Engineer: The target is a nucleotidyltransferase domain-containing protein from Bacillota.

Target sequence: MNHLLHVDDKLPLLPALFARYPEIVAVFLFGSYGTEYQHPGSDIDLAVYFSRQVSLALEADLLGEICDILRTDRVDLVNLNKAPLPLQFKAVSQGRLIYEADYIATCDYIESLLKQYHDFAIDLAFFYRDYDLALKEAIRENGG

Starting minibinder sequence: SDADEFQNVMSELLNEGFKALSSLDFEGINRVLEKSKKRLEKLGVKEKEKVIKEIDETLAVDEDEKSEAVLKLSRLALLMQYKVDRQQ

Computed backbone of the complex, before any changes:
Amino acid sequence: MNHLLHVDDKLPLLPALFARYPEIVAVFLFGSYGTEYQHPGSDIDLAVYFSRQVSLALEADLLGEICDILRTDRVDLVNLNKAPLPLQFKAVSQGRLIYEADYIATCDYIESLLKQYHDFAIDLAFFYRDYDLALKEAIRENGG
Amino acid sequence: SDADEFQNVMSELLNEGFKALSSLDFEGINRVLEKSKKRLEKLGVKEKEKVIKEIDETLAVDEDEKSEAVLKLSRLALLMQYKVDRQQ
């Protein structure tokens, strides 16, 4: 259905675009593009960390300009300020930093994300273990 | 390249380490750490030594300290990914 995307020669043009948005702190390229798992259906996944909440109009304008530079509409733009923790962690841990306007803010974000995701993962693990034990007891008692 | 492999090891250490932690699989955490250490030992990237040292420290702690040690190692791993990316 789709052909394999090739935008490597255009990706270096994006930092100049990002620099025109003072709200942008850092941008990560993540997902399958450029990896051994890239396939014809793969989109370009970009994750942006903003210094503050931005409007949907700003996000749409930014996405449109990215698509113009990359010559494709196969771009997913993730707003890290609004994304669920698992998606934020995926973007940061599996992705790579392609633009950074504020080193200290980026490092502070990464450290905060790690602590939040670490605490979330541990809480979830204990919840599921307790749930599984309770379910096993209910099945035994009910002849399940 | 060695730099690409280092990046791959950091990414896998983070993701597989947290996956094991999220299931309270402390033996799994140690397996991820040992695998990552062996991969790093083969590389000619100077940043590997600091990560290997932190891996060894994480392996040495008891289960009640393991999650905090994994957090500390994860912080180092992400900062090392960031440092290597800036040099490329």

Analyst: All structures and effects on binding here are computed predictions, presumably reasonable guesses, and none is measured.

Engineer: What does L24K do to binding?

Analyst: It is predicted to weaken binding. A hydrophobic leucine in a binder loop becomes a charged lysine, but neither version has a reliable placement on the target, so contacts cannot explain the result. The starting sequence remains the template, the best design so far, on which each new one is built.

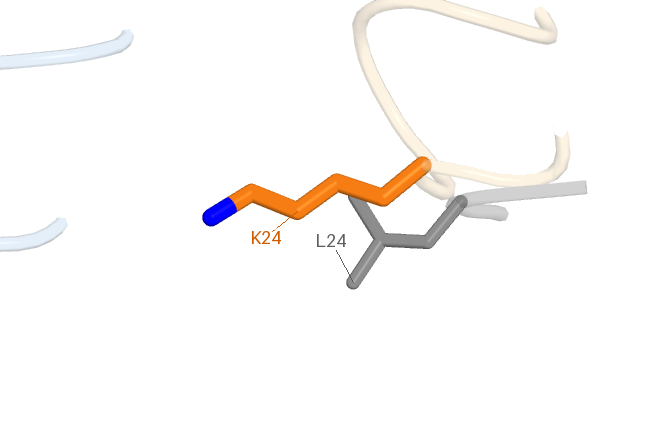
L24K with the old binder overlaid on the new pose, the old side chain gray and the new one orange; target residues, blue in close-ups, are too distant to appear. In every panel, a dashed line is a polar contact in that particular model; some don't hold up in repeat predictions, and the text doesn't count them.

Engineer: What verdict would you give L21Y with L71Y?

Analyst: Unfavourable; predicted binding goes down. Leucines in binder helices 1 and 4 become bulkier tyrosines. The docking stays uncertain, and neither mutation can be blamed individually.

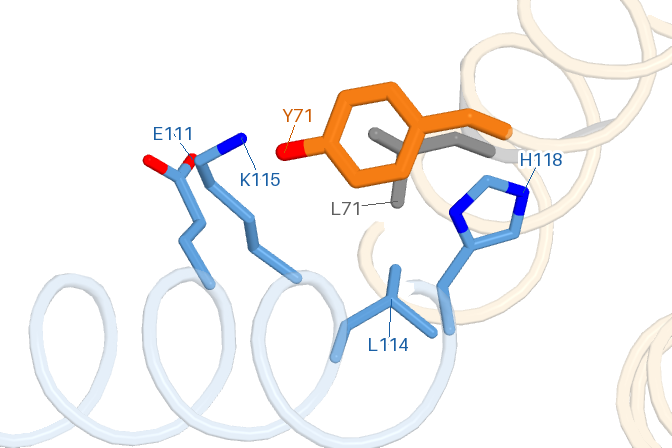
L71Y with target residues Glu111, Leu114, Lys115 and His118.

Engineer: Does L24Y with D85E compromise binding relative to the template?

Analyst: Yes, the pair is predicted to compromise it. The binder's loop gains an aromatic ring, and an acidic side chain in helix 4 lengthens. There is still no dependable interface to interpret.

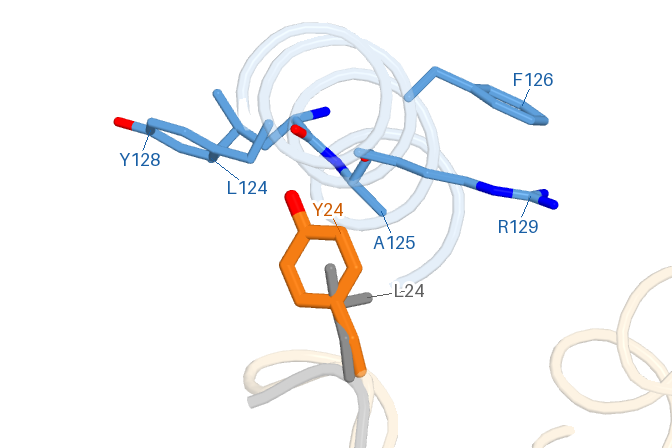
L24Y, with the old binder overlaid on the new pose, near target residues including Ala125, Phe126 and Arg129.

Engineer: Does R75T make this a weaker binder?

Analyst: Yes, a weaker one in the prediction. A long, positive side chain in binder helix 4 gives way to short, branched threonine. Threonine generally suits helices less well, but with the placement unresolved, the cause is unclear.

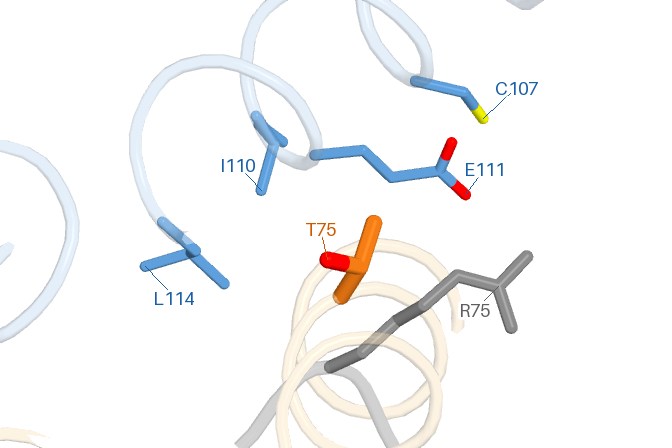
R75T with target residues Cys107, Ile110, Glu111 and Leu114.

Engineer: Is N15L bad news for binding?

Analyst: Yes, it's bad news for predicted binding. Replacing polar asparagine with leucine in binder helix 1 leaves the docking unsettled, so there are no trustworthy contacts to compare. The starting sequence is still the template.

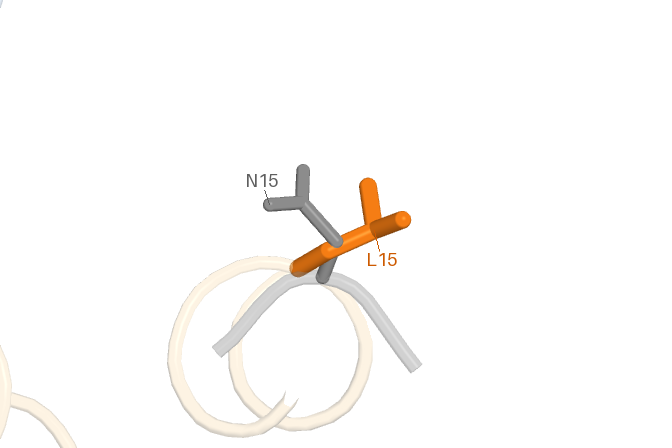
N15L with the old binder overlaid on the new pose and no target residue near enough to draw.

Engineer: Determine whether binding rises after Q81K.

Analyst: Yes, predicted binding rises sharply. The binder now takes a well-defined position, with Lys81 in its helix 4 resting against target Ser93 and hydrogen bonding to the backbone of target Gly95. Lysine's flexible chain and terminal amine plausibly suit the backbone carbonyls exposed where that target helix ends. This design becomes the template.

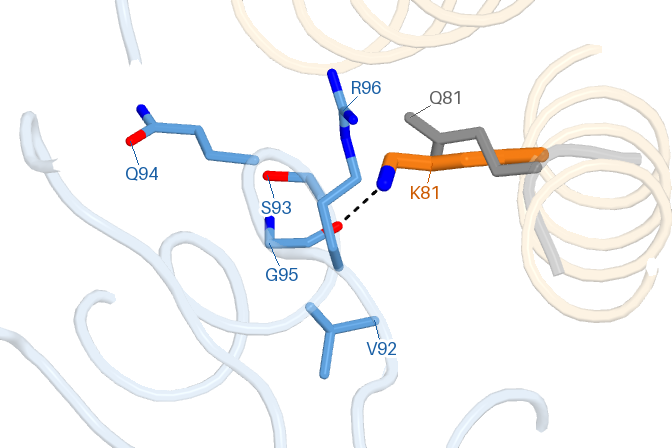
Q81K with the target stretch from Val92 to Arg96.

Engineer: What does R75P do to binding?

Analyst: It greatly weakens modelled binding. Binder Arg75 lies against target Glu111 and Leu114 and forms a salt bridge with the glutamate; proline keeps only the Leu114 contact. Among other shifts, binder Phe18 and Leu71 lose target Leu114, and binder Ser67 loses its hydrogen bond to target His118. Proline probably distorts helix 4 as well as removing the charge pair.

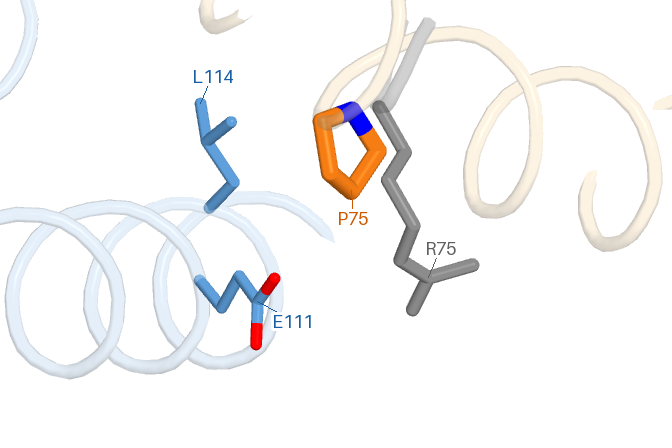
R75P with target residues Glu111 and Leu114.

Engineer: What is your verdict on D4E with S11L?

Analyst: Strongly unfavourable; computed binding goes far down. In binder helix 1, Asp4 forms a salt bridge with target Arg96, whereas Glu4 finds no lasting partner. Binder Ser11 hydrogen bonds to the backbone of target Ser93; leucine has no hydroxyl for that and leans on target Gln94 instead. Binder Asn15 also loses its bond to Ser93. These polar losses may explain the drop, though the mutations' effects cannot be separated.

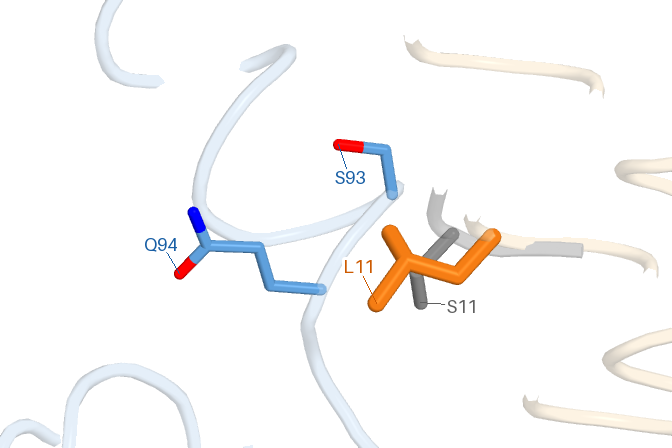
S11L with target residues Ser93 and Gln94.

Engineer: Does D4Y with R86Y compromise binding?

Analyst: Yes, it is expected to. Binder position 4 again loses its salt bridge to target Arg96. In binder helix 4, Arg86 contacts target Leu97 and Tyr103 and pairs with target Glu100, while tyrosine only grazes that glutamate. Each mutation removes a charge pair, so either could contribute.

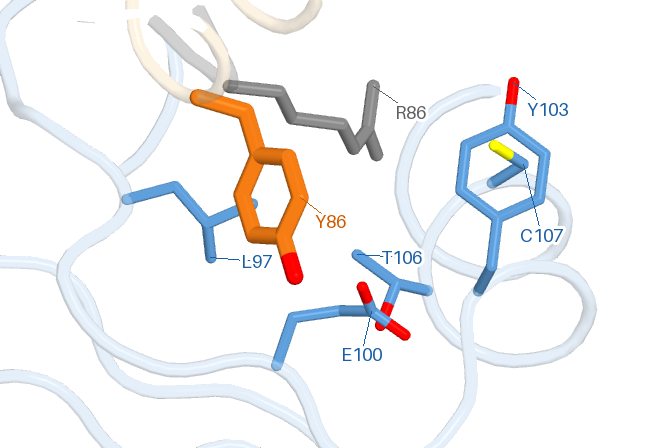
R86Y with target residues including Leu97, Glu100 and Tyr103.

Engineer: Is the binder weaker with L21H?

Analyst: Yes, it is predicted to be much weaker. Leu21 in binder helix 1 sits against target Ile122. Histidine keeps that contact, but its polar ring is probably a poor match for a hydrocarbon side chain. Binder Ser22 also loses touch with target Ala121, and binder Ser67 no longer hydrogen bonds to target His118.

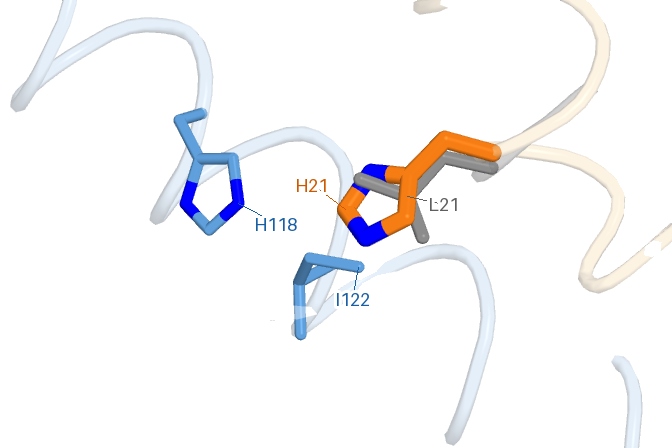
L21H with target residues His118 and Ile122.

Engineer: Is Q7R bad news for binding?

Analyst: Neither good nor bad; predicted binding is about the same. Gln7 in binder helix 1 has no persistent target contact. Arginine reaches target Arg96, but brings like charges together, which may cancel the benefit of touching it. The template still carries only Q81K.

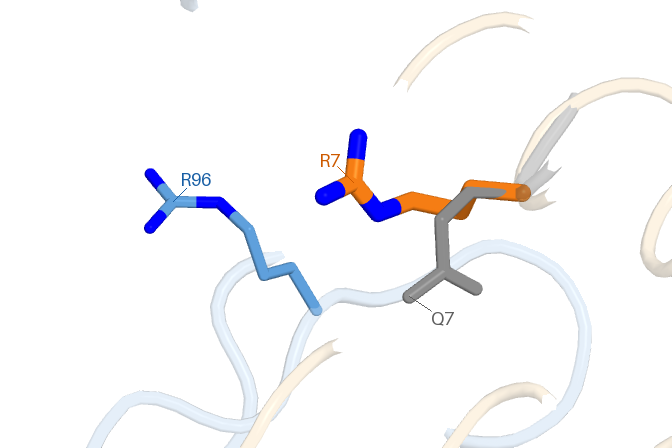
Q7R with target residue Arg96.

Engineer: Determine whether binding rises after Q7E with K81R.

Analyst: No, it falls steeply in the prediction. Binder position 7 has no stable partner before or after. Binder Arg81 hydrogen bonds to the backbone of target Val92, Ser93 and Gly95, but lacks lysine's packing against Ser93. These contacts do not readily explain so large a fall, and neither mutation is tested alone. Extra hydrogen bonds do not guarantee a better design.

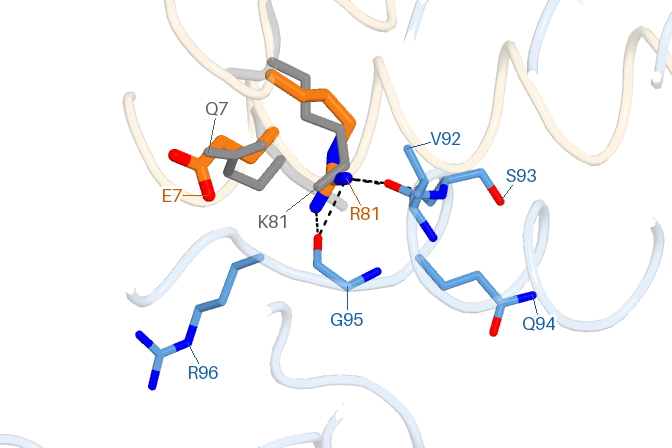
K81R and Q7E with the target stretch from Val92 to Arg96.

Engineer: What does F18V do to binding?

Analyst: It severely weakens predicted binding. Phe18 in binder helix 1 nestles among target Phe89, Leu114, Tyr117 and His118. With valine there, the binder can no longer be placed reliably. The large ring appears to be an anchor, filling an aromatic-rich patch that valine is too small to span.

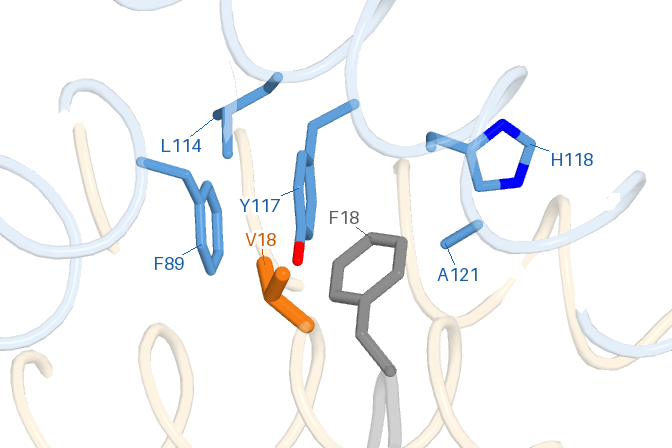
F18V with target residues Phe89, Leu114, Tyr117, His118 and Ala121.

Engineer: What verdict would you give N15M with D85Q?

Analyst: Favourable; modelled binding goes up. Binder Asn15 hydrogen bonds to target Ser93, whereas methionine lies across target Phe89, Lys90 and Ser93. Binder Gln85 keeps aspartate's contacts with target Arg96 and Leu97, including the hydrogen bond to the Leu97 backbone. Binder Lys81 also gains a bond to the backbone of target Ser93. Broader packing may help, but the credit belongs to the pair, and both join Q81K in the template.

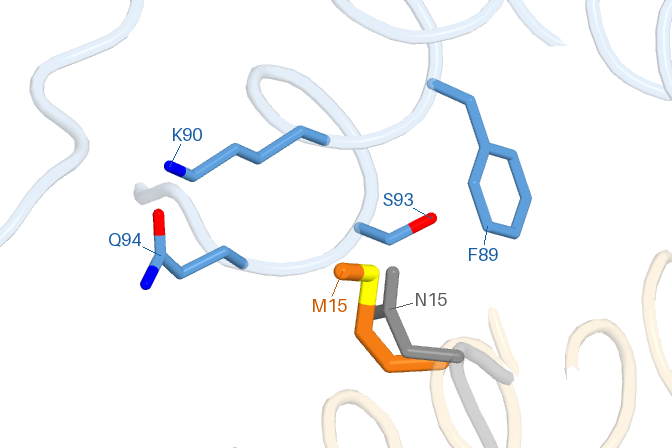
N15M with target residues Phe89, Lys90, Ser93 and Gln94.

Engineer: Does L14V compromise binding relative to that template?

Analyst: No, it's a predicted improvement. In binder helix 1, Leu14 touches target Ser93, while valine meets target Phe89. Binder Met15 shifts from target Phe89 and Lys90 to Gln94, and binder Ser67 settles against target His118 and Ile122, although binder Phe18 loses target Leu114. A smaller hydrophobic side chain may let the helices seat better. L14V is carried forward.

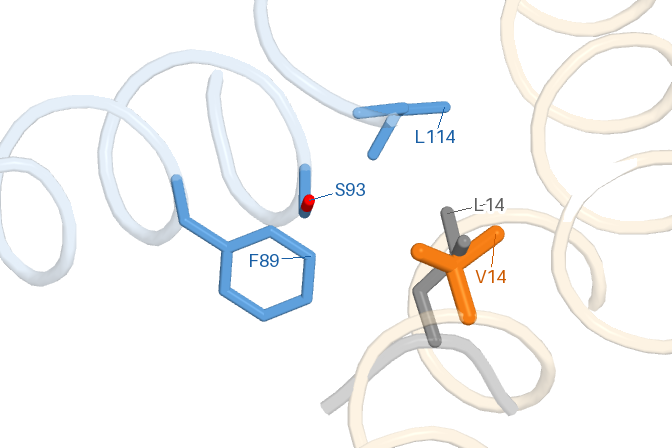
L14V with target residues Phe89, Ser93 and Leu114.

Engineer: Does V14E make it a weaker binder?

Analyst: Yes, it is computed to be weaker. Binder position 14 leaves target Phe89 and returns to Ser93, and binder Ser67 loses its packing against target His118. Like leucine, glutamate is longer than valine, and it also brings a charge to a largely nonpolar patch. Both features could count against it, and the template keeps Val14.

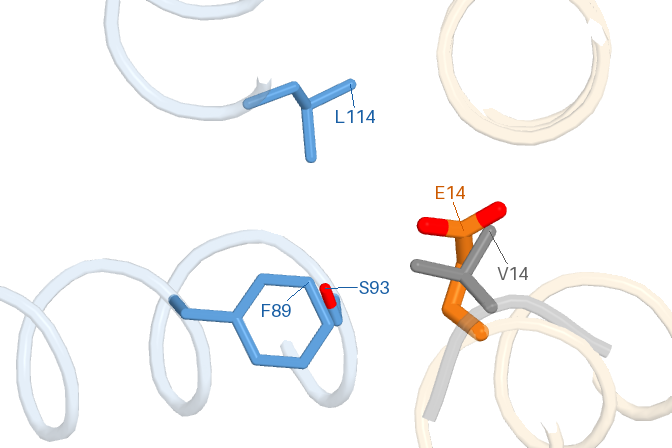
V14E with target residues Phe89, Ser93 and Leu114.

Engineer: Is L78F bad news for binding?

Analyst: Yes, predicted binding drops. Leu78 in binder helix 4 fits against target Ser93, Ile110 and Leu114. Phenylalanine keeps those neighbours and adds target Val92, but despite some gains elsewhere, binder Arg75 and Leu79 lose their packing against target Glu111, as does binder Ser67 against target His118. The larger ring may prop helix 4 away from the surface.

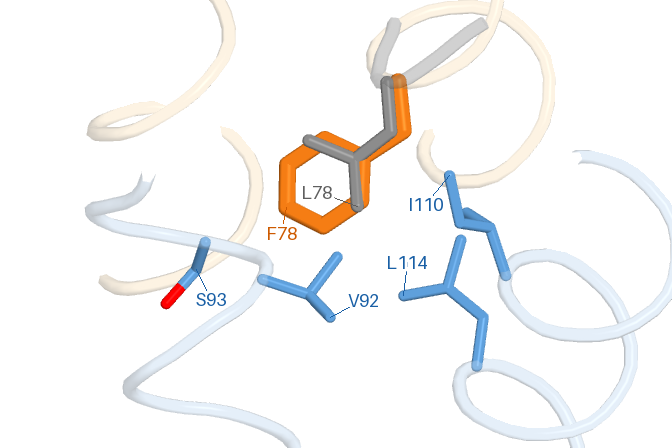
L78F with target residues Val92, Ser93, Ile110 and Leu114.

Engineer: Which design is best overall?

Analyst: The one carrying L14V, N15M, Q81K and D85Q. It is predicted to bind far better than the start, with a confidently modelled interface.

Final sequence: SDADEFQNVMSELVMEGFKALSSLDFEGINRVLEKSKKRLEKLGVKEKEKVIKEIDETLAVDEDEKSEAVLKLSRLALLMKYKVQRQQ

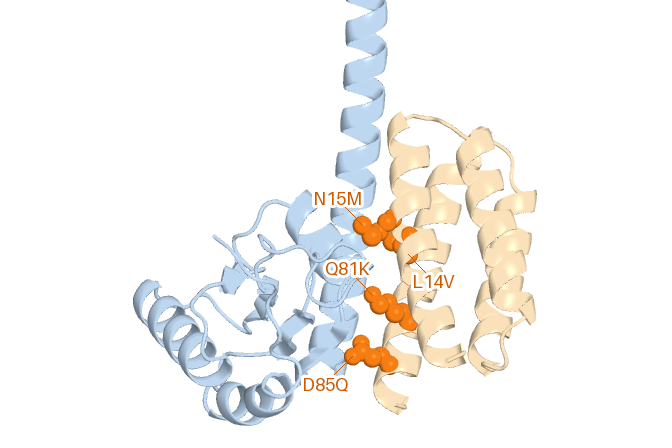
The whole final complex, with the target pale blue, the binder pale orange and side chains that differ from the start as orange spheres.

Engineer: What does this target want from a binder?

Analyst: The predictions favour a pair of helices presenting closely fitted hydrophobic side chains, bordered by polar contacts. On binder helix 1, that means a large aromatic at 18 for target Phe89, Tyr117 and His118, a compact valine at 14 for target Phe89, and leucine at 21 for target Ile122. Binder Ser11 bonds to the target backbone, and Met15 is supported together with Gln85. In the binder's loop, Leu24 covers target Ala125, Phe126 and Arg129.

On binder helix 4, the clearest gain comes from lysine at 81, facing the backbone of target Ser93 and Gly95. Binder Leu71, Leu78 and Leu79 line the target helix from Cys107 to His118, while binder Tyr82 and Gln85 combine packing with backbone hydrogen bonds around target Arg96 and Leu97. Binder arginines at 75 and 86 meet target Glu111 and Glu100, respectively.

The predictions disfavour proline within binder helix 4, shrinking position 18, polar or charged replacements at 14 and 21, and extra bulk at 78. Designs that give up binder Asp4 along with Ser11 or Arg86 also fare worse. An added contact is worth judging by what it displaces across the rest of the interface.